# Fitting a minibinder to the surface of YbiA

The surface in question, on the N-glycosidase YbiA from Enterobacterales, is a helix and its neighboring loops, where aromatic side chains sit among lysines and arginines. A 78-residue minibinder covers it, mainly with its first two helices. Every structure and outcome here is computed, and none has been tested by experiment.

Target sequence: MSYRIYPNNETVSFRKTTEKWGGLSNMSRGYPLYVNNIPIQSSEILYQACRYPDYPEIQKEIITLSNPFEAKQVARYYEPKTRDGWKKNRVSIMKWCVRIKLCQNWESFFPLLNSTGNINIVEHSEKDLFWGARRESDGSFYGMNVLGRILMETREIARARGQDGFKFIPALQLDKFLLLGEPIKGTSTLKLGPSTGQTMELF

Starting binder: MRFTDEAFSSALFYFIEEFLDEDEDYMEDILSQFNIEKLKKAVKKFMERNGGKLSPKEKEYAERFLKFLDKFEKKKKK

Predicted starting complex, target first:
């Protein structure tokens, strides 16, 4: 992938989770996931857990967090235990995480994603030019913006295929694609109730 | 919060370092996701464990961070 320039007047950007498009951020709460029937509070937490398939205890430390900022720093602490091939596979893993987020949160996440229109989506980051892009003096964004590219791709696929195209997300075909020692299975939409996730656990 | 665990004191300093490089609006957005009392406790524990061995930067950043947390708490109380 290469660095790109995203013109200000043709770009939606997100940085703070409380902004209009803050839900596009992996750091946003309010988009819970269930993978192998295990609750995971955000796509960032799921993504960081995927780094440690050989260490169920590290995965457990990460997935029991509710705060994605904490999960990111816990993963940074355990960085030397990162799986083989992480740099090769992290984009595919992030795409999968975003698809799970959309699959299981269609009613809330698809309208947000769709509301970006037909223009560029940029993760605003002053430091991380791989996943995001920094704001330049002329108001444009410069970076690889890999998360923004994933979001734009997912937006177009979701529009073309509708919810039916996201009702089942297969596991990645990766060596050691594990969660707490078990193979990660395909993930389906969840039946939503008044207390999604909480009500389901009571019964 | 895991920052209070012994294993995470290095992770806490990484967080503080990145945090203090942000603008105040973004700082407040980040802090809205933490229990501030637990975060203050973790920072104080970090300072106590490394007290005689903290670099000048580590000491400065931890003290600046605690000061910001106190300011943020006062805003939350009104």
């Amino acid at each position: 992938m290469s660095y790109r320039i995203y013109p200000n007047n043709e770009t939606v950007s997100f940085r703070k989770t409380t902004e209009k498009w803050g839900g596009l951020s992996n750091m946003s709460r309010g988009y819970p996931l269930y993978v192998n029937n295990i609750p995971i509070q955000s796509s960032e937490i799921l993504y960081q857990a995927c780094r440690y398939p050989d260490y169920p205890e590290i995965q457990k430390e990460i997935i029991t967090l509710s705060n994605p900022f904490e999960a990111k720093q816990v993963a940074r602490y355990y960085e030397p235990k990162t799986r083989d091939g992480w740099k090769k596979n992290r984009v595919s893993i992030m795409k999968w995480c975003v698809r799970i987020k959309l699959c299981q949160n269609w009613e809330s996440f698809f309208p947000l994603l769709n509301s970006t229109g037909n223009i560029n989506i940029v993760e605003h980051s002053e430091k991380d030019l791989f996943w995001g892009a920094r704001r330049e003096s002329d108001g444009s964004f410069y970076g690889m913006n890999v998360l923004g590219r994933i979001l734009m791709e997912t937006r177009e696929i979701a529009r073309a295929r509708g919810q039916d195209g996201f009702k089942f997300i297969p596991a990645l075909q990766l060596d050691k694609f594990l969660l707490l020692g078990e193979p990660i299975k395909g993930t389906s939409t969840l039946k939503l109730g008044p207390s999604t996730g909480q009500t389901m656990e009571l019964f | 919060m895991r920052f209070t665990d012994e294993a995470f004191s290095s992770a806490l300093f990484y967080f503080i370092e990145e945090f203090l490089d942000e603008d105040e609006d973004y700082m407040e957005d980040i802090l809205s996701q933490f229990n501030i009392e637990k975060l203050k406790k973790a920072v104080k524990k970090f300072m106590e464990r490394n007290g005689g061995k903290l670099s000048p930067k580590e000491k400065e950043y931890a003290e600046r961070f605690l000061k910001f947390l106190d300011k943020f708490e006062k805003k939350k109380k009104k």

A script chooses the swaps, all in the binder. Each design is built from the current lead and compared with it, beginning with the starting binder.

## 1. Is M1Y/A7I/E18Q predicted to bind more strongly, more weakly or the same?

More weakly. In the lead, binder Met1 rests on target Glu70, Ala7 sits against target Tyr77, and Glu18 forms a salt bridge with target Arg76. The swaps add bulk and remove a charge, but the variant has no reliable placement, so its contacts cannot explain the drop.

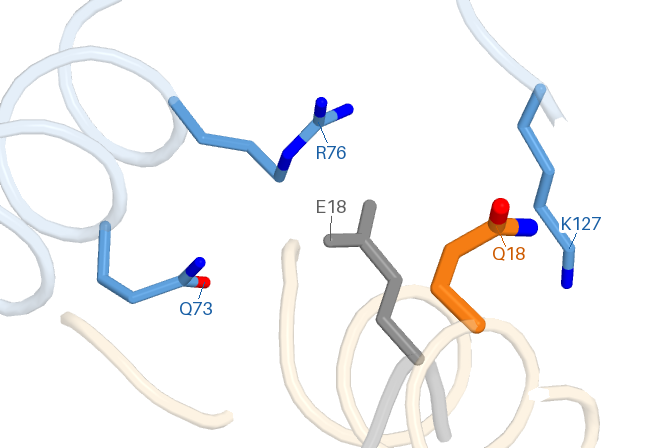
E18Q near Gln73, Arg76 and Lys127, with the old side chain gray, the new one orange and target residues blue. Dashes in these pictures mark polar contacts in a single prediction; the text counts only contacts that most of the models share.

## 2. Does M1L/E22D/Q33E bring stronger predicted binding?

No, it weakens sharply, and the pose is uncertain. Binder Gln33 normally hydrogen-bonds to the backbone of target Met27, and glutamate cannot donate such a bond. Aspartate also shortens the loop side chain that reaches target Arg15 and Lys127. Either might matter.

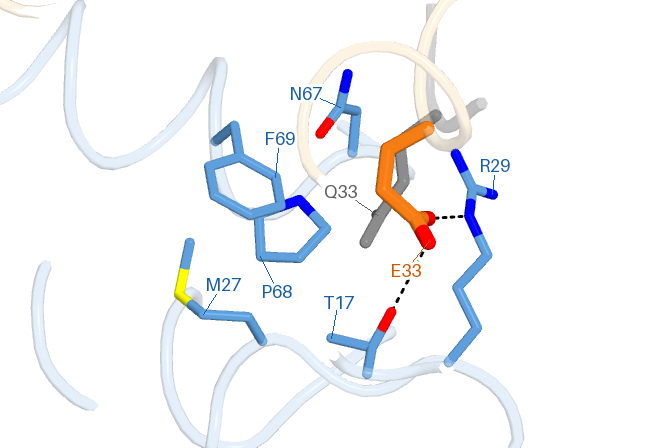
Q33E among target Thr17, Met27, Arg29, Asn67, Pro68 and Phe69.

## 3. After Y14R/E18F/E22W/F34N, does the modelled binder attach better?

No, far less well, with no convincing pose. Two acids that paired with target Arg76, Arg15 and Lys127 become aromatic, and arginine replaces the tyrosine lying on Arg76. The charge balance may suit this basic surface poorly.

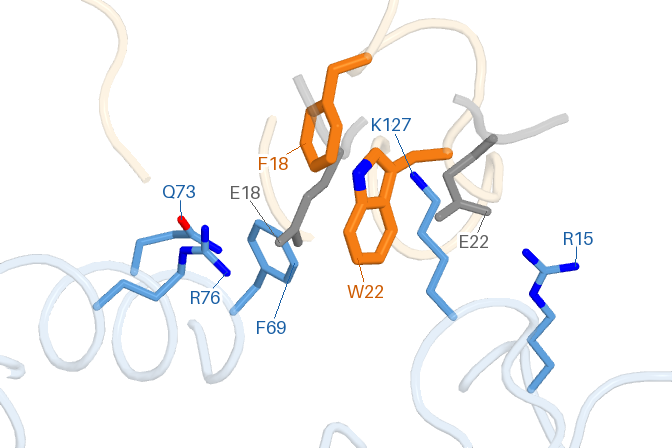
E22W and E18F near target Arg15, Phe69, Gln73, Arg76 and Lys127.

## 4. Does M1R/F3S/F34N make a better or worse predicted binder?

A much worse one. In the lead, binder Phe3 leans on target Glu70 and Gln73, while Phe34 covers target Asn67, Phe69 and Glu70. Small polar residues probably cannot replace those rings, though no dependable pose emerges to check.

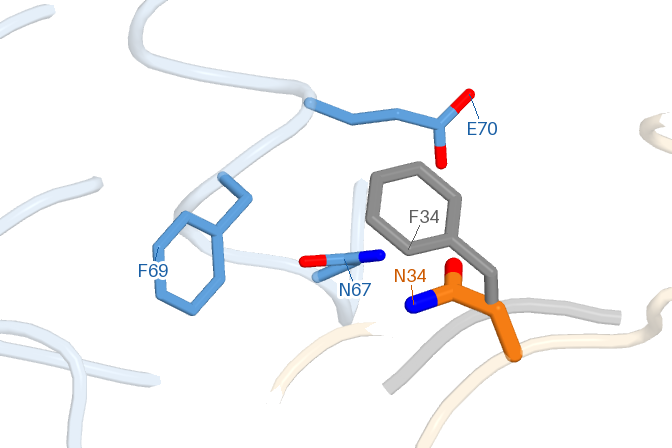
F34N laid onto the lead's pose, beside target Asn67, Phe69 and Glu70.

## 5. M1K/D29Q/Q33S: good or bad idea for predicted binding?

Bad idea: it drops steeply, and placement is unresolved. In the lead's second helix, Asp29 hydrogen-bonds to target Thr17 and Thr18, including their backbone, and Gln33 reaches target Met27 and Arg29. Changing both plausibly loosens this anchor.

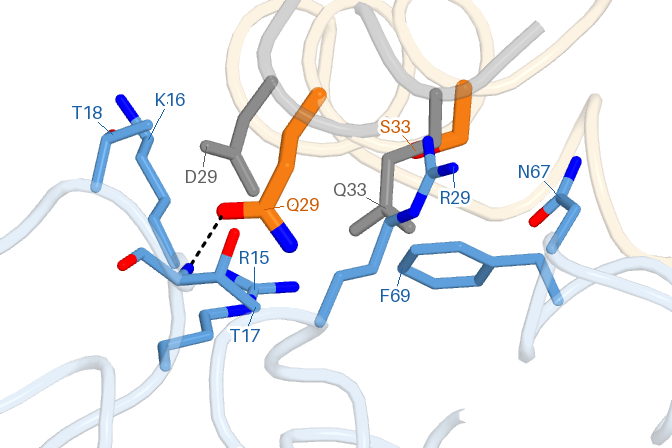
D29Q and Q33S near target Lys16, Thr17, Thr18, Arg29 and Phe69.

## 6. Where does F3R/D29E/Q33N/F34V land: stronger, weaker or unchanged?

Far weaker, by prediction, and without a trustworthy pose. D29E and Q33N preserve chemistry but alter reach, which hydrogen bonds are sensitive to. The binder also loses the rings of Phe3 and Phe34, so no single swap can be blamed.

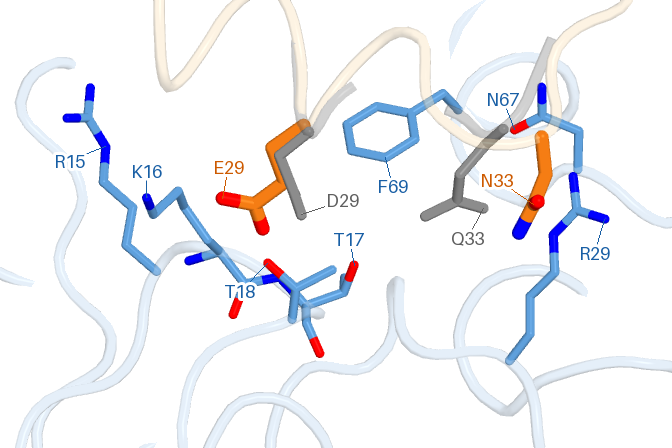
Q33N and D29E laid onto the lead's pose, near target Lys16, Thr17, Thr18, Arg29 and Asn67.

## 7. Is A7G/F8M/A11S expected to outbind the current lead?

No, binding weakens. These first-helix positions face target Gln73, Val74, Tyr77 and Tyr78. Glycine and serine offer less nonpolar surface and favor a helix less than alanine does. That is only a possible cause, since the pose is unsettled.

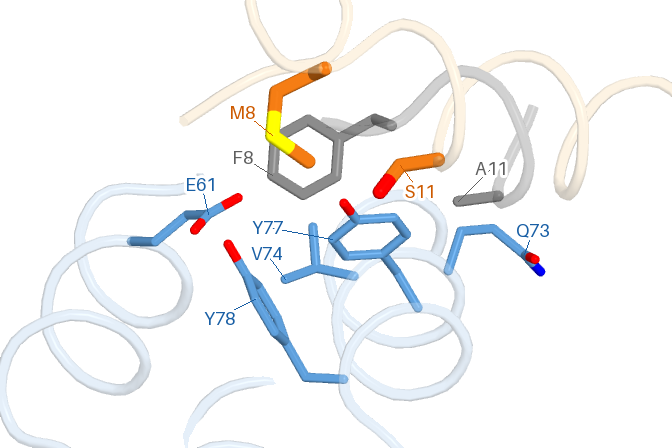
F8M and A11S facing target Glu61, Gln73, Val74, Tyr77 and Tyr78.

## 8. Does R2H/A7I/Y26W improve the predicted attachment?

No, it is much poorer. Histidine is unlikely to keep binder Arg2's salt bridge with target Glu61. The other swaps add bulk where the lead meets target Tyr77, Arg15 and Lys16. With no reliable pose, the cause stays open.

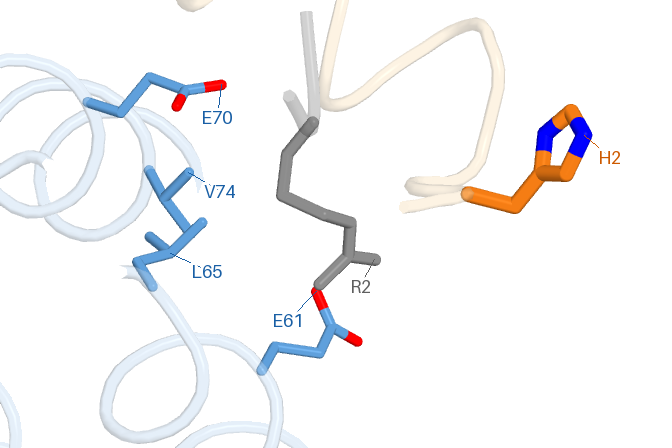
R2H laid onto the lead's pose, near target Glu61, Leu65, Glu70 and Val74.

## 9. Is A11V/E18D/E22R/I30E a better or worse binder in the model?

Far worse, and it cannot be placed with confidence. E22R puts a positive charge where the lead pairs with target Arg15 and Lys127. I30E puts an acid where isoleucine lay against target Phe69. Both look like chemical mismatches.

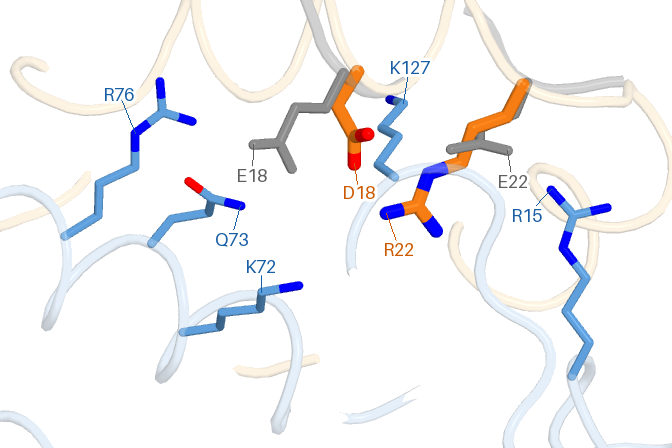
E18D and E22R laid onto the lead's pose, near target Arg15, Lys72, Arg76 and Lys127.

## 10. Is M1F/D23E/Y26Q/D29E a good move for predicted affinity?

No, it falls a long way, and the pose is doubtful. The binder lengthens the acids that met target Arg15, Thr17 and Thr18, and loses the ring lying along target Arg15 and Lys16. This loop may need a precise fit.

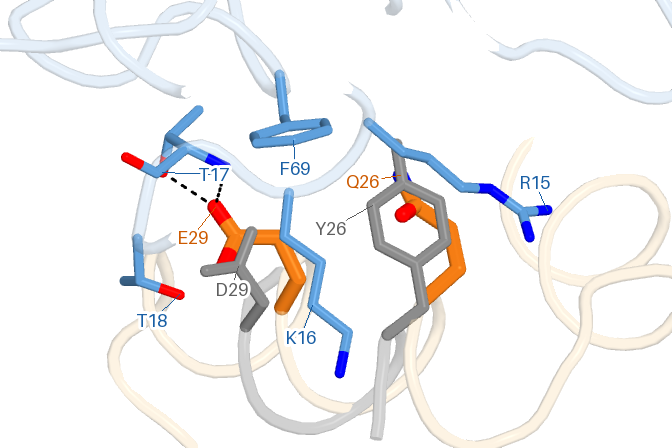
D29E and Y26Q near target Arg15, Lys16, Thr17, Thr18 and Phe69.

## 11. Stronger, weaker or level: what is predicted for M1L/A11I/K38R?

Much stronger, and this becomes the current lead. Binder Ala11 touched only target Gln73, whereas Ile11 also reaches Val74, Tyr77, and Leu202 and Phe203 of the target's C-terminal tail. In the third helix, Lys38 had no consistent partner, but Arg38 pairs with target Glu201 and lies against Phe203. Leu1 moves to target Lys60 and Glu61.

Engaging the tail probably explains the gain, which comes despite binder Glu18 losing its bridge to Arg76. The three swaps share the credit.

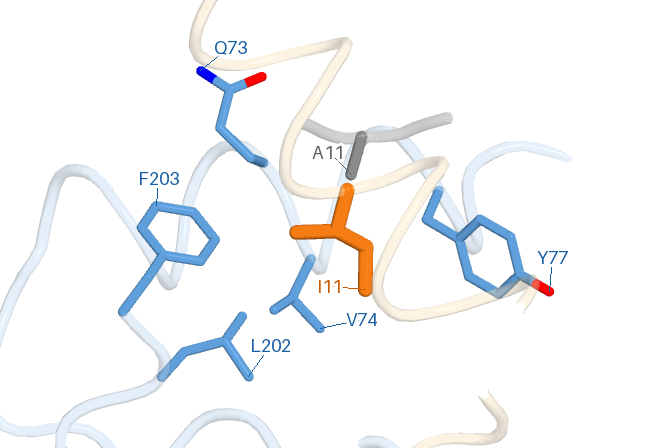
A11I among target Gln73, Val74, Tyr77, Leu202 and Phe203.

## 12. Does E17L/D21N/L39K strengthen predicted binding?

No, it weakens greatly. The binder's first helix loses its salt bridges from Glu17 to target Arg76, Asp21 to Lys127, and Glu18 to Lys72. Lys39 keeps leucine's contact with target Phe203 and adds bridges to Glu70 and Glu201. Those apparently do not compensate, perhaps because burying a charge beside the ring is costly.

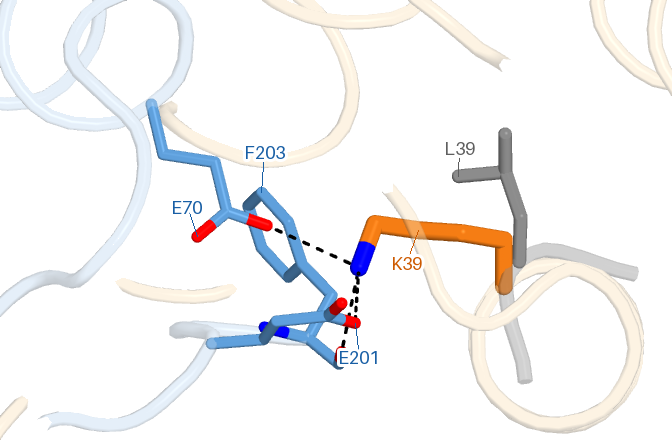
L39K beside target Glu70, Glu201 and Phe203.

## 13. With L1M/Y14D/R38K, is the binder expected to hold on better?

No, far less well. Binder Asp14 gains a salt bridge with target Arg76 but gives up tyrosine's packing on Arg76 and Tyr77. Lys38 still pairs with target Glu201, yet lacks arginine's backbone hydrogen bond and contact with Phe203. Met1 only grazes target Leu202. Charge pairing seems a poor substitute for broad contact.

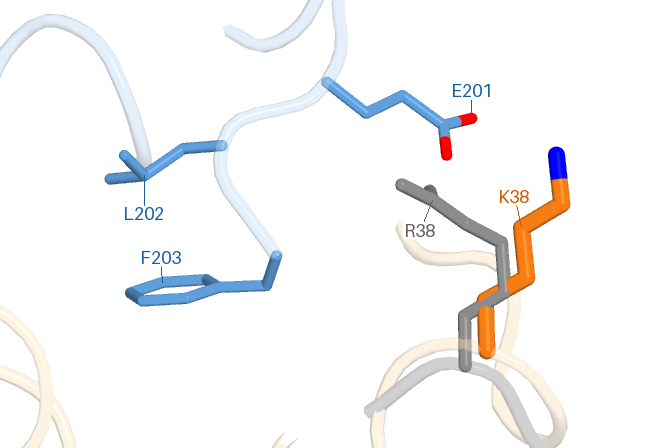
R38K near target Glu201, Leu202 and Phe203.

## 14. Does S10Q/E22Y/Q33F/F46L yield a better or worse predicted binder?

A better one, which takes over as the current lead. Binder Phe33 trades glutamine's side-chain hydrogen bonds for packing across target Thr17, Arg29, Asn67, Pro68 and Phe69. Filling this site may be what matters, as the shorter or charged replacements appeared only in weaker designs, though none was tested alone.

Gln10 stays on target Tyr77, and Leu46 has no lasting target contact. Tyr22 merely brushes target Lys72, so the former bridges to Arg15 and Lys127 appear dispensable here.

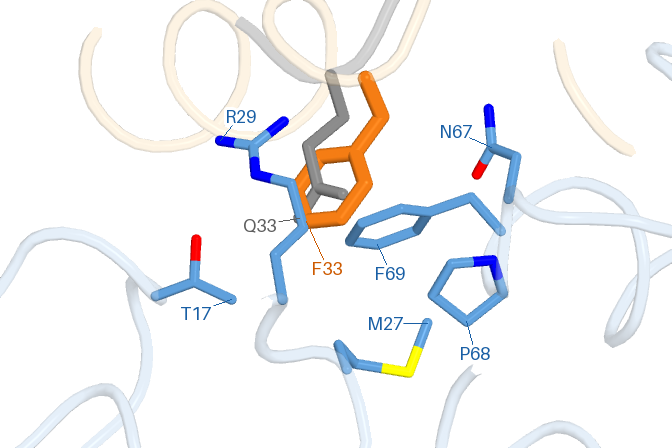
Q33F among target Thr17, Met27, Arg29, Asn67, Pro68 and Phe69.

## 15. F8T/E18Y/D21G: good or bad for modelled binding?

Neither, really. It holds steady, and the lead stays. Binder Thr8 loses most of phenylalanine's contact with the target's tail, and Gly21 drops the bridge to target Lys127. Tyr18 exchanges polar bonds for packing on target Phe69, Lys72 and Gln73, which may offset those losses.

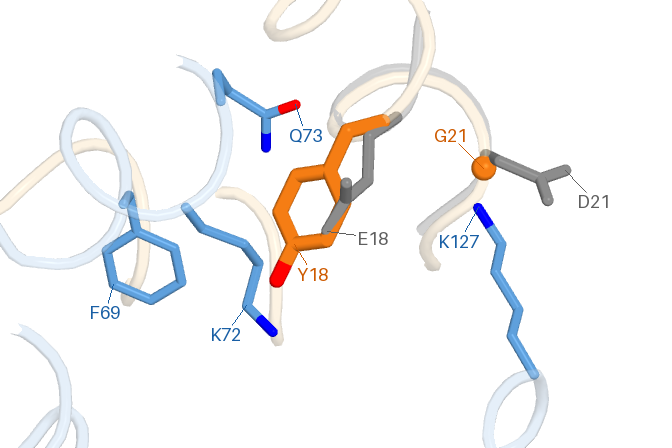
E18Y and D21G near target Phe69, Lys72, Gln73 and Lys127.

## What this target wants

Design 14 is the best overall, carrying M1L/S10Q/A11I/E22Y/Q33F/K38R/F46L. It is predicted to bind far better than the start, with a confidently modelled interface.

Final binder: LRFTDEAFSQILFYFIEEFLDYDEDYMEDILSFFNIERLKKAVKKLMERNGGKLSPKEKEYAERFLKFLDKFEKKKKK

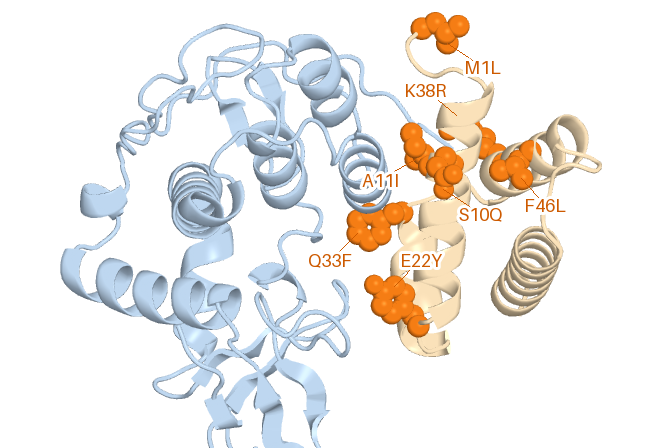
The final complex, with the target pale blue, the binder pale orange and side chains that differ from the start as orange spheres.

The predictions favor broad nonpolar contact along the target's helix and tail. Binder Phe3, Ile11 and Tyr14 cover the stretch from Gln73 to Tyr78, while Ile11, Leu12, Phe15 and Leu39 surround target Phe203. Arginine at binder position 38 supplies both packing and a partner for target Glu201. Around target Phe69, the favored residues are Ile30, Phe33 and Phe34.

At the polar rim, the predictions favor keeping binder Asp29 for target Thr17 and Thr18, Tyr26 along Arg15 and Lys16, and acids at 17, 23 and 25 for Arg76, Arg15 and Lys16. Binder positions 8, 18, 21 and 22 look more flexible.

Since every swap came in a group, the cautions are inferences: avoid changing Asp29's reach, adding positive charge opposite the basic rim, or replacing the packing residues at 3, 14, 30, 34 and 39 with small or charged ones, even when a new salt bridge results.